The surface this binder covers on its target, a restriction endonuclease from Bacilli, is mostly helical. It includes a hydrophobic patch, a neighbouring loop and strand, and a flank bearing arginines. All structures and outcomes here come from a structural model, so the effects are plausible predictions that remain untested.

The target sequence is MTEEVDNPEKYTEGATKQVYVNVYERNPVARRKCIEHYGYSCVICDFNFEKIYGELGKDFIHVHHLKELHTIGEEYEVDPIADLRPVCPNCHAMLHKRKQAYFIEELKGFLTIK

The starting minibinder is MLIFEKLSYEEAEKKLDYIEKEVIKKEGFPDYIRWYKKARNILKEAKKKNLSWESKEYQMLRILIQSLLFEAQ

This is the structural model for those sequences.
Amino acid sequence: MTEEVDNPEKYTEGATKQVYVNVYERNPVARRKCIEHYGYSCVICDFNFEKIYGELGKDFIHVHHLKELHTIGEEYEVDPIADLRPVCPNCHAMLHKRKQAYFIEELKGFLTIK
Amino acid sequence: MLIFEKLSYEEAEKKLDYIEKEVIKKEGFPDYIRWYKKARNILKEAKKKNLSWESKEYQMLRILIQSLLFEAQ
């Protein structure tokens, strides 16, 4: 089926759309596009691994998906720029301290760092 | 979970063995492979040079291990 080659259409099966959200959080293409747009600094606390650890910290950051998983069978295409944000591992863990992840602005409000 | 928790060389080795089996060989995304390889190299150098847990190298090792475990859930 040649029309399924390099396109989200490869995932046109009903369950494939749910896998899409997970794939974009882990998918190297979506991560790369997100990081190319926002950089390697945490959007919550501004931590940058290369600035602190030099070469050891180069090319390292987490990516967080802002939206809840879609539970409906409607098509959903994750936008790497609108839906993803780079965050440091600390902030990423804190976002998930609640079952429903905190909004980025909520976590920013909890910070005590000036 | 604090990134700066103390982690012995033995504990780091065990965690990296687990990560290899459950994350790298099962999922194998390029970034996770790169993070894992960096962690193994840091651990090798840390043991060779007897680096303290406070060194930037060892801090990065702990961060990589915790990040890989976080992604495995």

Substitutions are always in the binder. Each variant is made from, and compared with, the best design so far, called the reference.

## Positions 27 and 70

Loop residue Glu27 forms a salt bridge with target Arg26, and Phe70 in helix 3 rests on target His62 and His92. What do Glu27 to Gly and Phe70 to Met mean for binding?

Predicted binding is reduced. Gly27 has no steady contact, and Met70 trades target His62 for Ala93 while keeping His92. Losing either the charge pair or the aromatic ring could be responsible.

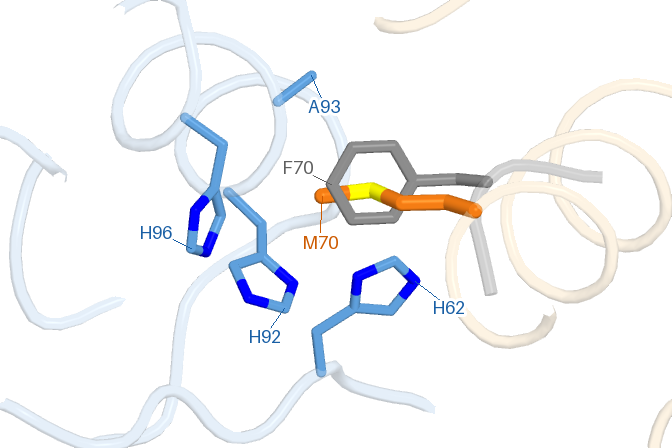
Phe70 to Met, with the old side chain gray, the new one orange, and target His62, His92, Ala93 and His96 blue. Throughout, dashed lines are the polar contacts of just the one model drawn; a bond that most other predictions lack is treated as absent in the text.

## Positions 3 and 60

Ile3 grazes target Asn90, while Met60 in helix 3 nestles among target Phe49, Tyr53, Leu56, Gly57 and Phe60. How do Ile3 to His and Met60 to Leu change binding?

They erode predicted binding severely, and the model cannot place the binder with confidence. Branched leucine may fit the patch less well than flexible methionine, though His3 could contribute.

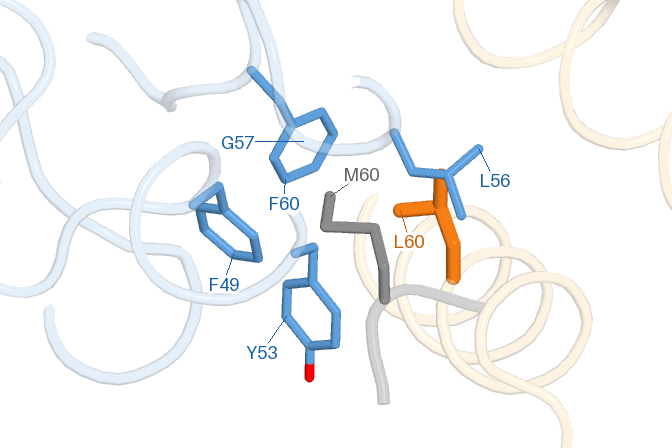
Met60 to Leu beside target Phe49, Tyr53, Leu56, Gly57 and Phe60.

## Positions 42 and 64

Ile42 in helix 2 leans on target Leu56, and Leu64 in helix 3 on target Phe60. Can Ile42 to Gly with Leu64 to Tyr be regarded as beneficial?

No, the pair is predicted to be highly detrimental, and no reliable pose emerges. Glycine removes a hydrophobic side chain and may loosen its helix, while tyrosine may be too bulky.

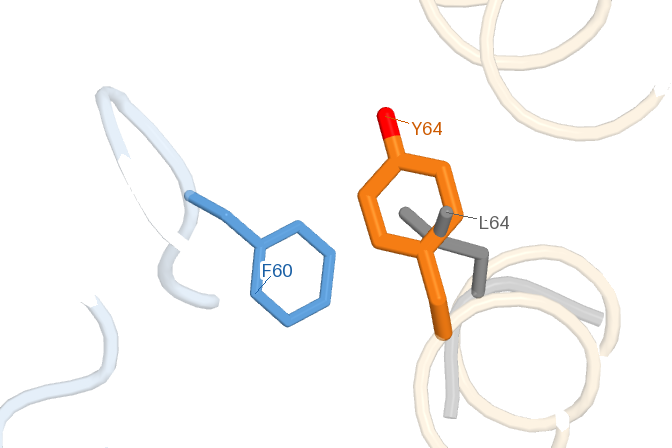
Leu64 to Tyr near target Phe60, with the variant laid onto the earlier pose.

## Positions 27 and 59

Glu27 pairs with target Arg26, and Gln59 in helix 3 both lies against and hydrogen-bonds to target Tyr53. Would Glu27 to Asp and Gln59 to Met compromise the binder's hold?

Yes, the modelled hold is much weaker. Asp27 keeps the salt bridge, but Met59 only brushes the tyrosine. Backbone-mediated hydrogen bonds also vanish, from binder Lys56 to target Ile52 and from binder Glu71 and Gln73 to target Arg26. Losing the polar tip at 59 is a plausible cause.

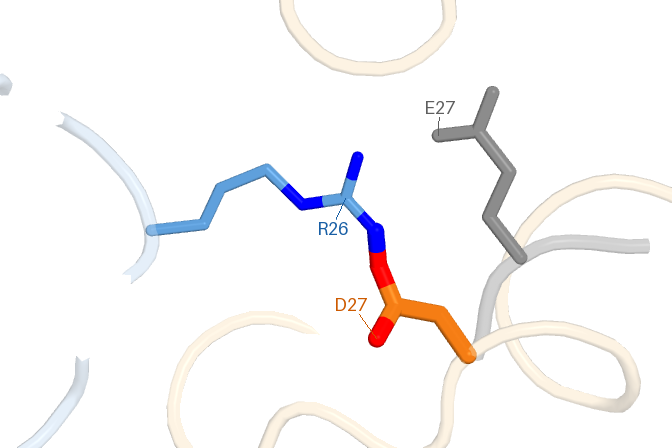
Glu27 to Asp beside target Arg26.

## Positions 3 and 71

Ile3 lightly touches target Asn90, and Glu71 in helix 3 hydrogen-bonds through its backbone to target Arg26. What follows from Ile3 to Trp and Glu71 to Thr?

Predicted binding is essentially unaltered. Trp3 remains peripheral, Thr71 only skims the arginine, and binder Gln73 loses its bond there too. These backbone bonds appear dispensable.

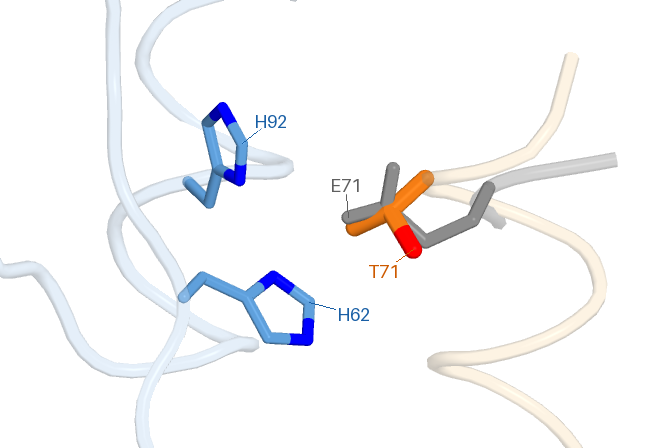
Glu71 to Thr near target His62 and His92.

## Positions 32 and 70

Tyr32 in helix 2 brushes target Arg26, and Phe70 lies on target His62 and His92. How is binding affected by Tyr32 to Val and Phe70 to Gln?

It erodes in the model. Val32 loses contact, as does the bond from binder Gln73 to target Arg26. Gln70 hydrogen-bonds to target His92 and the Pro89 backbone and touches Ala93, but polar bonds may be a poor exchange for a ring against the histidines.

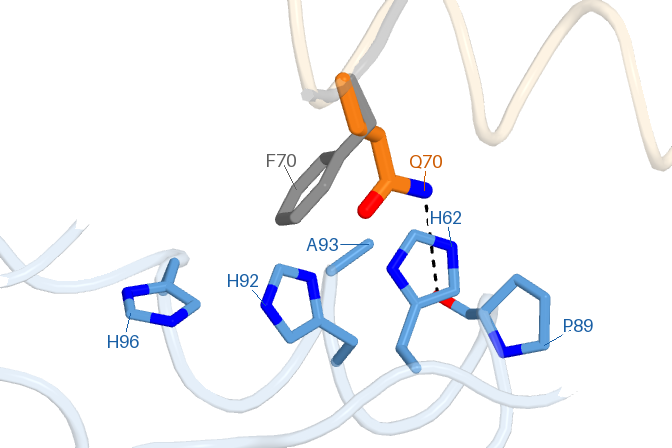
Phe70 to Gln among target His62, Pro89, His92, Ala93 and His96.

## Positions 57 and 72

Glu57, early in helix 3, rests against target Leu56, while Ala72 at the far end has no steady contact. Are Glu57 to Pro and Ala72 to Leu beneficial?

Yes, they are predicted to help, and both are carried into a new reference. Pro57 still meets target Leu56 and Leu72 grazes target Arg26, although binder Gln73 loses its bond to that arginine. Proline may steady the helix's first turn and suit a hydrophobic neighbour, but the credit cannot be divided.

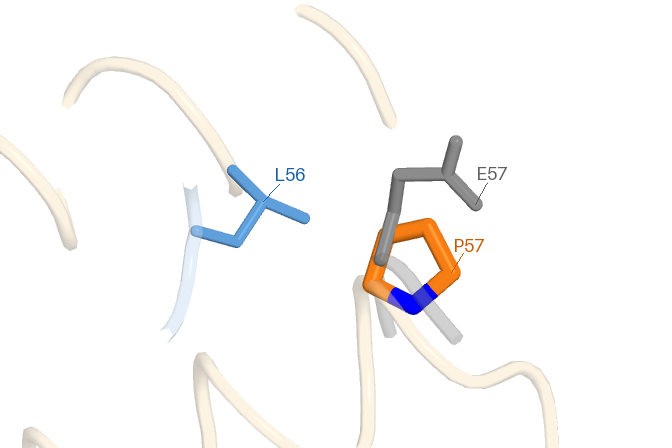
Glu57 to Pro beside target Leu56.

## Positions 29 and 71

Loop residue Phe29 covers target Arg26 and Pro28. In this reference Glu71 sits near the like-charged target Glu25 and has a salt bridge and backbone bond to target Arg26. Would Phe29 to Leu and Glu71 to Asp compromise the hold?

Very likely, as predicted binding falls sharply. The pose shifts, bringing Leu29 to target Glu25 and Asp71 to target Asn22. Binder Arg34 and Lys38 lose their bonds to the backbone of target Asp59 and Lys58, which may outweigh the new contacts.

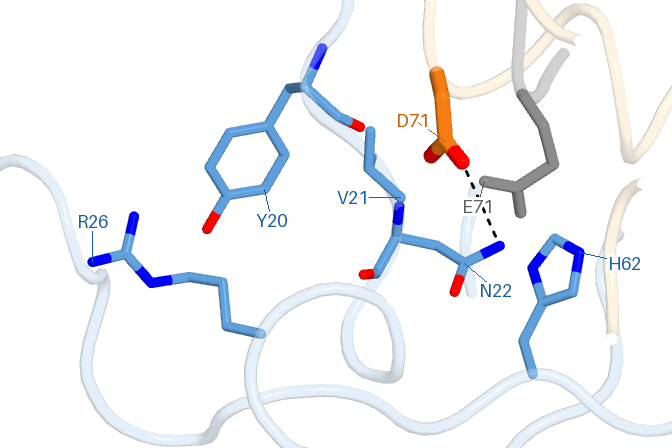
Glu71 to Asp with target Tyr20, Val21, Asn22, Arg26 and His62.

## Positions 12 and 29

Ala12 in helix 1 makes no steady contact, and Phe29 lies over target Arg26 and Pro28. What is the consequence of Ala12 to Ile and Phe29 to Val?

Predicted binding is enhanced, and this variant becomes the reference. Ile12 stays off the target and Val29 only skims target Arg26, but binder Pro30 gains packing on target Pro28, and binder Phe70 on target Ala93. The binder may seat itself better, whether through the smaller loop residue or altered internal packing.

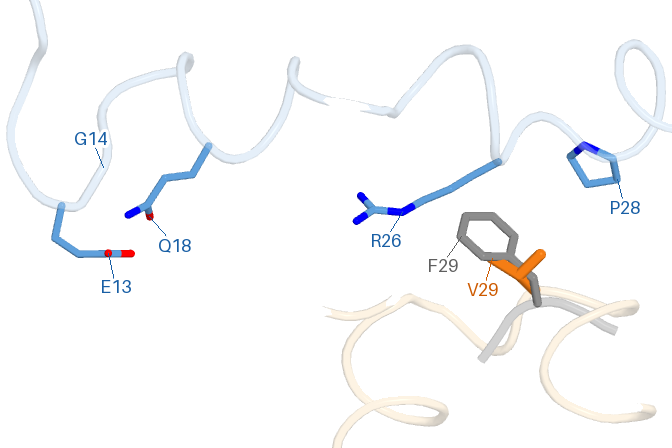
Phe29 to Val with target Glu13, Gly14, Gln18, Arg26 and Pro28.

## Positions 1 and 64

Binder Met1 just reaches target Asn90, and Leu64 sits against target Phe60. What do Met1 to His and Leu64 to Val do to binding?

They greatly erode it in the model. Both new residues keep the old partners, so the contacts do not explain the drop. Valine's shorter reach and lower helix propensity are possible causes.

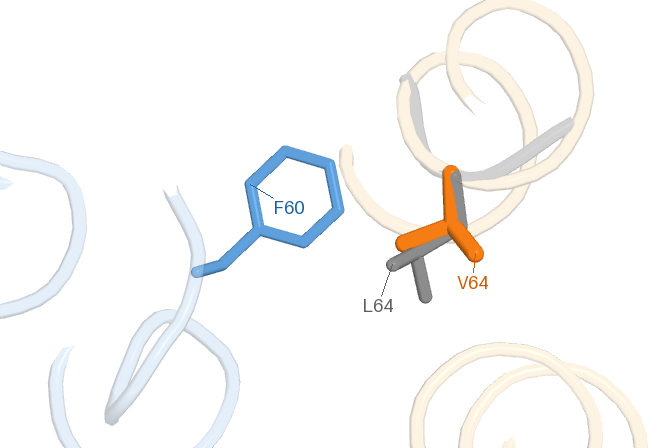
Leu64 to Val beside target Phe60.

## Positions 62 and 71

Arg62 in helix 3 has no steady partner. Glu71, still near target Glu25, now hydrogen-bonds to target His62 as well as Arg26. Is engagement helped by Arg62 to Met and Glu71 to Phe?

No, the predicted effect is detrimental. Met62 stays clear of the target, while Phe71 exchanges the hydrogen bonds for packing on target His62 and His92. Binder Phe70 loses target Ala93, suggesting that adjacent rings crowd each other.

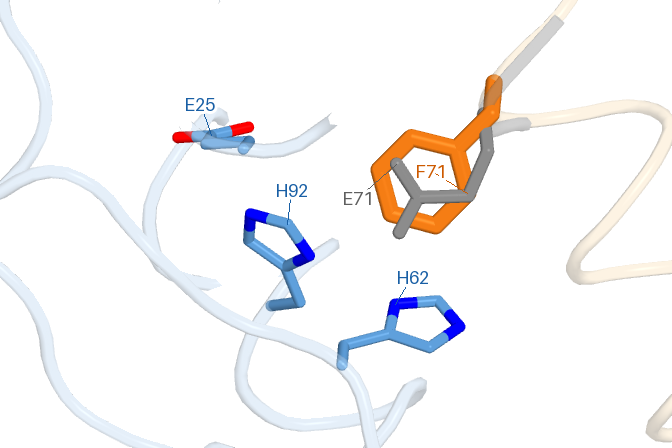
Glu71 to Phe near target Glu25, His62 and His92.

## Positions 41 and 59

Asn41 in helix 2 makes no lasting contact, and Gln59 bonds to and lies against target Tyr53. Would Asn41 to Ser and Gln59 to Glu loosen the hold?

Probably not, since the modelled hold stays about the same, and the reference is retained. Ser41 remains uninvolved, and binder Lys56 loses its bond to target Ile52. Glu59 preserves both interactions with the tyrosine, presumably because it shares glutamine's length and can accept a hydrogen bond.

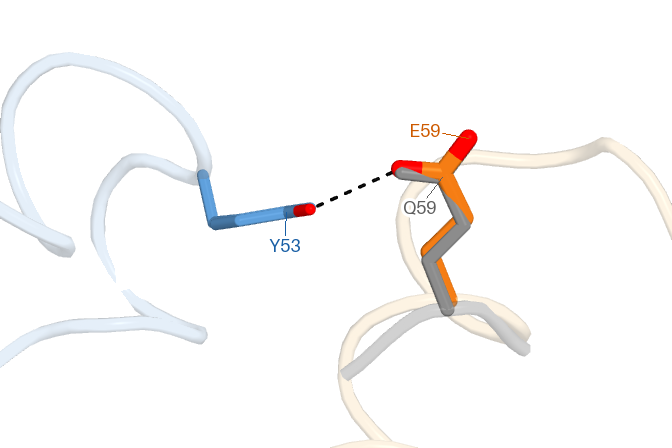
Gln59 to Glu beside target Tyr53.

## Positions 34 and 70

Arg34 in helix 2 hydrogen-bonds to the backbone of target Asp59, and Phe70 contacts target His62, His92 and Ala93. What comes of Arg34 to Lys and Phe70 to Tyr?

Binding is predicted to decline. Lys34 makes no steady contact, perhaps for want of arginine's reach. Tyr70 hydrogen-bonds to target His92 but leaves its other partners, and binder Trp35 and Glu71 lose target His62. Either substitution could be costly.

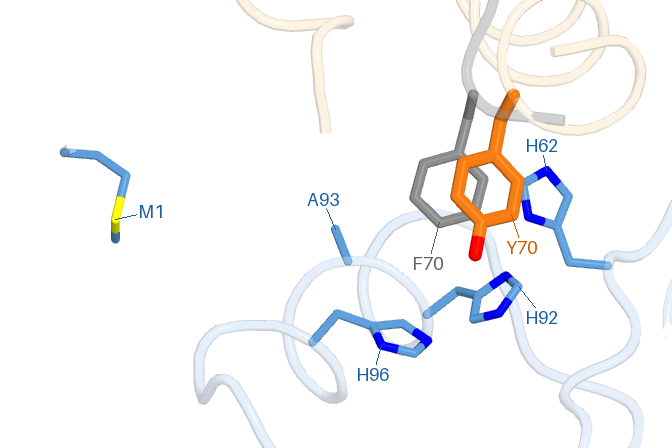
Phe70 to Tyr with target His62, His92, Ala93 and His96.

## Positions 59 and 71

Gln59 engages target Tyr53, and Glu71 bonds to target Arg26 and His62. How does combining Gln59 to Glu with Glu71 to Phe change binding?

It erodes predicted binding. Glu59 keeps the tyrosine, while Phe71 again settles on the histidines and binder Phe70 again loses target Ala93. Since Glu59 was tolerated earlier, Phe71 is the likelier cause.

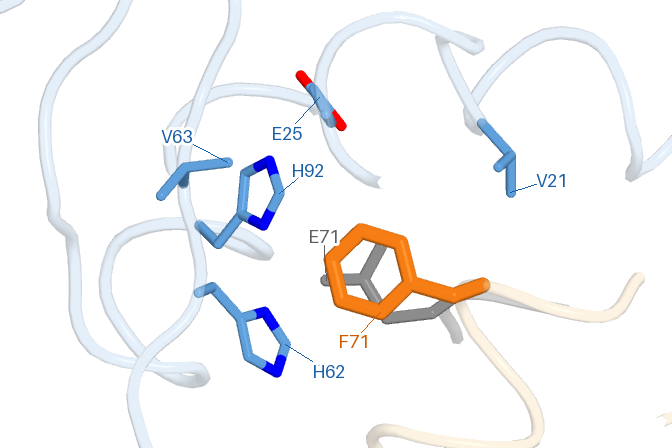
Glu71 to Phe with target Val21, Glu25, His62, Val63 and His92.

## Positions 34 and 72

Arg34 bonds to the backbone of target Asp59, and Leu72 grazes target Arg26. Can Arg34 to Ile with Leu72 to Glu be considered beneficial?

No, the model finds it strongly detrimental. Neither new residue holds a contact, the pose shifts, and binder Tyr32 and Glu71 lose interactions with target Arg26. Isoleucine cannot donate a side-chain hydrogen bond, so an anchor may be missing, though Glu72 could share the blame.

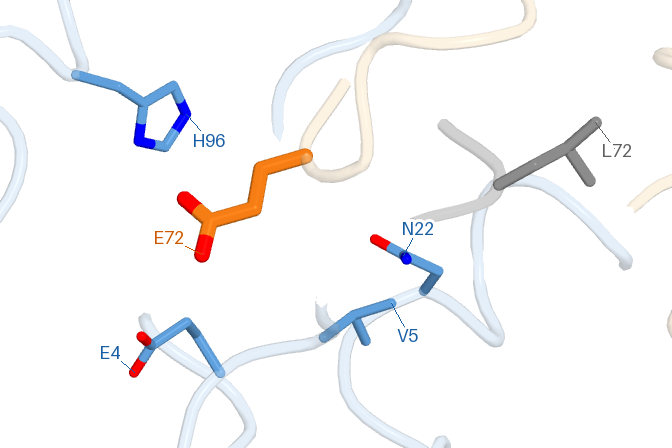
Leu72 to Glu near target Glu4, Val5, Asn22 and His96, with the old binder laid onto the new pose.

## Positions 1 and 56

Binder Met1 skims target Asn90, while Lys56 in helix 3 lies along target Tyr53 and bonds to the backbone of target Ile52. Would Met1 to Asn and Lys56 to Met compromise the hold?

Yes, severely by prediction, with no dependable pose. Met56 lacks lysine's amine, yet that bond was lost earlier without harm. Both variants altering Met1 fare badly, so the cause remains open.

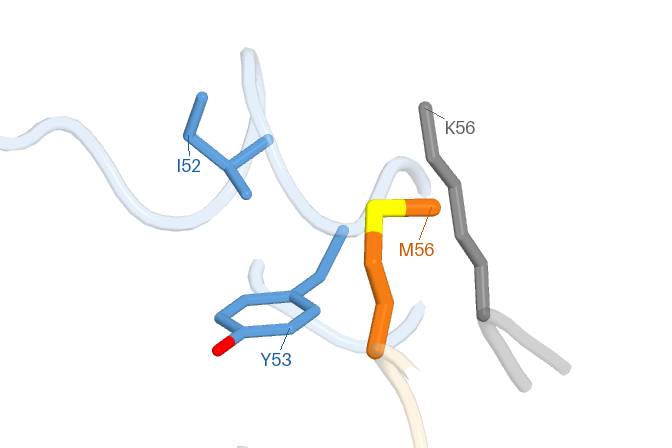
Lys56 to Met beside target Ile52 and Tyr53.

## Positions 31 and 70

Asp31 in helix 2 packs and forms a salt bridge with target Arg31, and Phe70 touches target His62, His92 and Ala93. What is the effect of Asp31 to Glu and Phe70 to Tyr?

Modelled binding is reduced. Glu31 keeps the salt bridge without the packing. As with the earlier tyrosine, Tyr70 loses target Ala93 and binder Glu71 loses its bond to target His62, suggesting that the hydroxyl fits poorly.

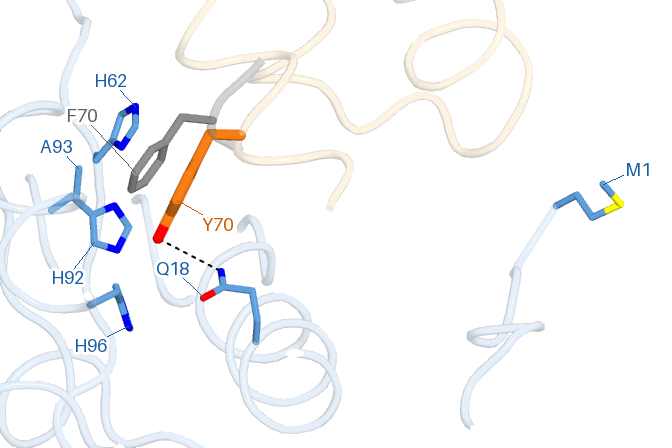
Phe70 to Tyr with target His62, His92, Ala93 and His96.

## Positions 57 and 59

Pro57 rests on target Leu56, and Gln59 bonds to target Tyr53. How do Pro57 to Ile and Gln59 to Val alter binding?

Predicted binding erodes drastically, and the binder's placement becomes uncertain. Valine cannot bond to the tyrosine, and these beta-branched residues may also unsettle the start of helix 3.

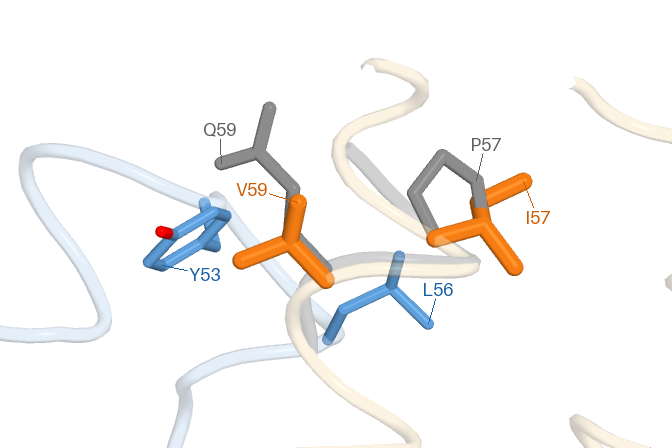
Gln59 to Val and Pro57 to Ile beside target Tyr53 and Leu56.

## Positions 38 and 63

Lys38 in helix 2 lies on target Leu56 and bonds to the backbone of target Leu56 and Lys58. Ile63 in helix 3 contacts target Phe49, Tyr53 and Phe60. Do Lys38 to Arg and Ile63 to Val benefit engagement?

No, they are predicted to be inconsequential, and the reference stands. Arg38 reproduces lysine's interactions, while Val63 gives up the tyrosine but keeps the phenylalanines. Conserved chemistry probably explains the tolerance.

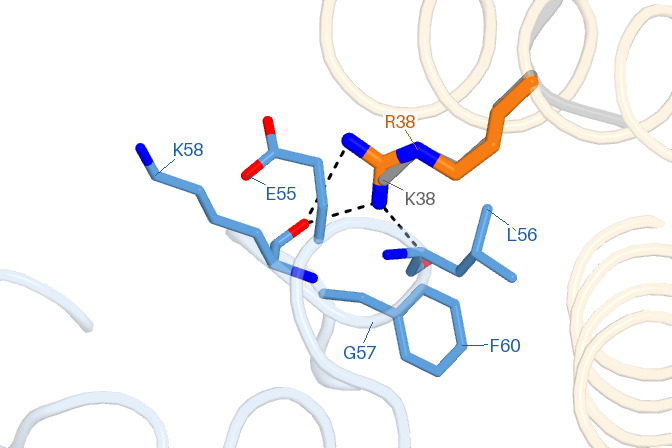
Lys38 to Arg with target Glu55, Leu56, Gly57, Lys58 and Phe60.

## The resulting design

The best design carries Ala12 to Ile, Phe29 to Val, Glu57 to Pro and Ala72 to Leu. It is predicted to bind better than the start, with a confidently modelled interface.

Its sequence is MLIFEKLSYEEIEKKLDYIEKEVIKKEGVPDYIRWYKKARNILKEAKKKNLSWESKPYQMLRILIQSLLFELQ

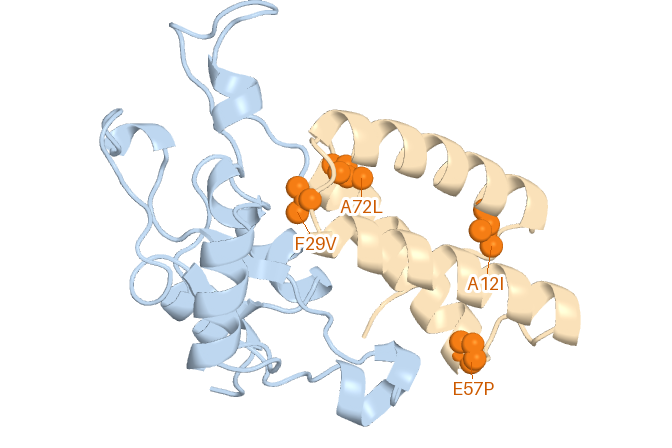
The final complex, with the target pale blue, the binder pale orange and the changed side chains as orange spheres.

Because substitutions came in pairs, single-position preferences are inferences. On the patch formed by target Phe49, Tyr53, Leu56 and Phe60, the predictions favor keeping binder Met60, Leu64 and Ile42, with proline at 57 and isoleucine or valine at 63. Target Tyr53 appears to want glutamine or glutamate at 59, with binder Lys56 alongside.

The target backbone from Leu56 to Asp59 suits long donors: arginine at binder position 34, and lysine or arginine at 38. Phenylalanine at 70 is favored against target His62 and His92, and Asp31 opposite target Arg31. The gains come at the margins and leave these side chains intact.

The predictions discourage resizing the residues at 60 and 64, nonpolar residues at 59, replacing Arg34 or Phe70, and adding a ring at 71. Changes to binder Met1 and Glu27 also warrant caution, having appeared only in variants predicted to bind less well.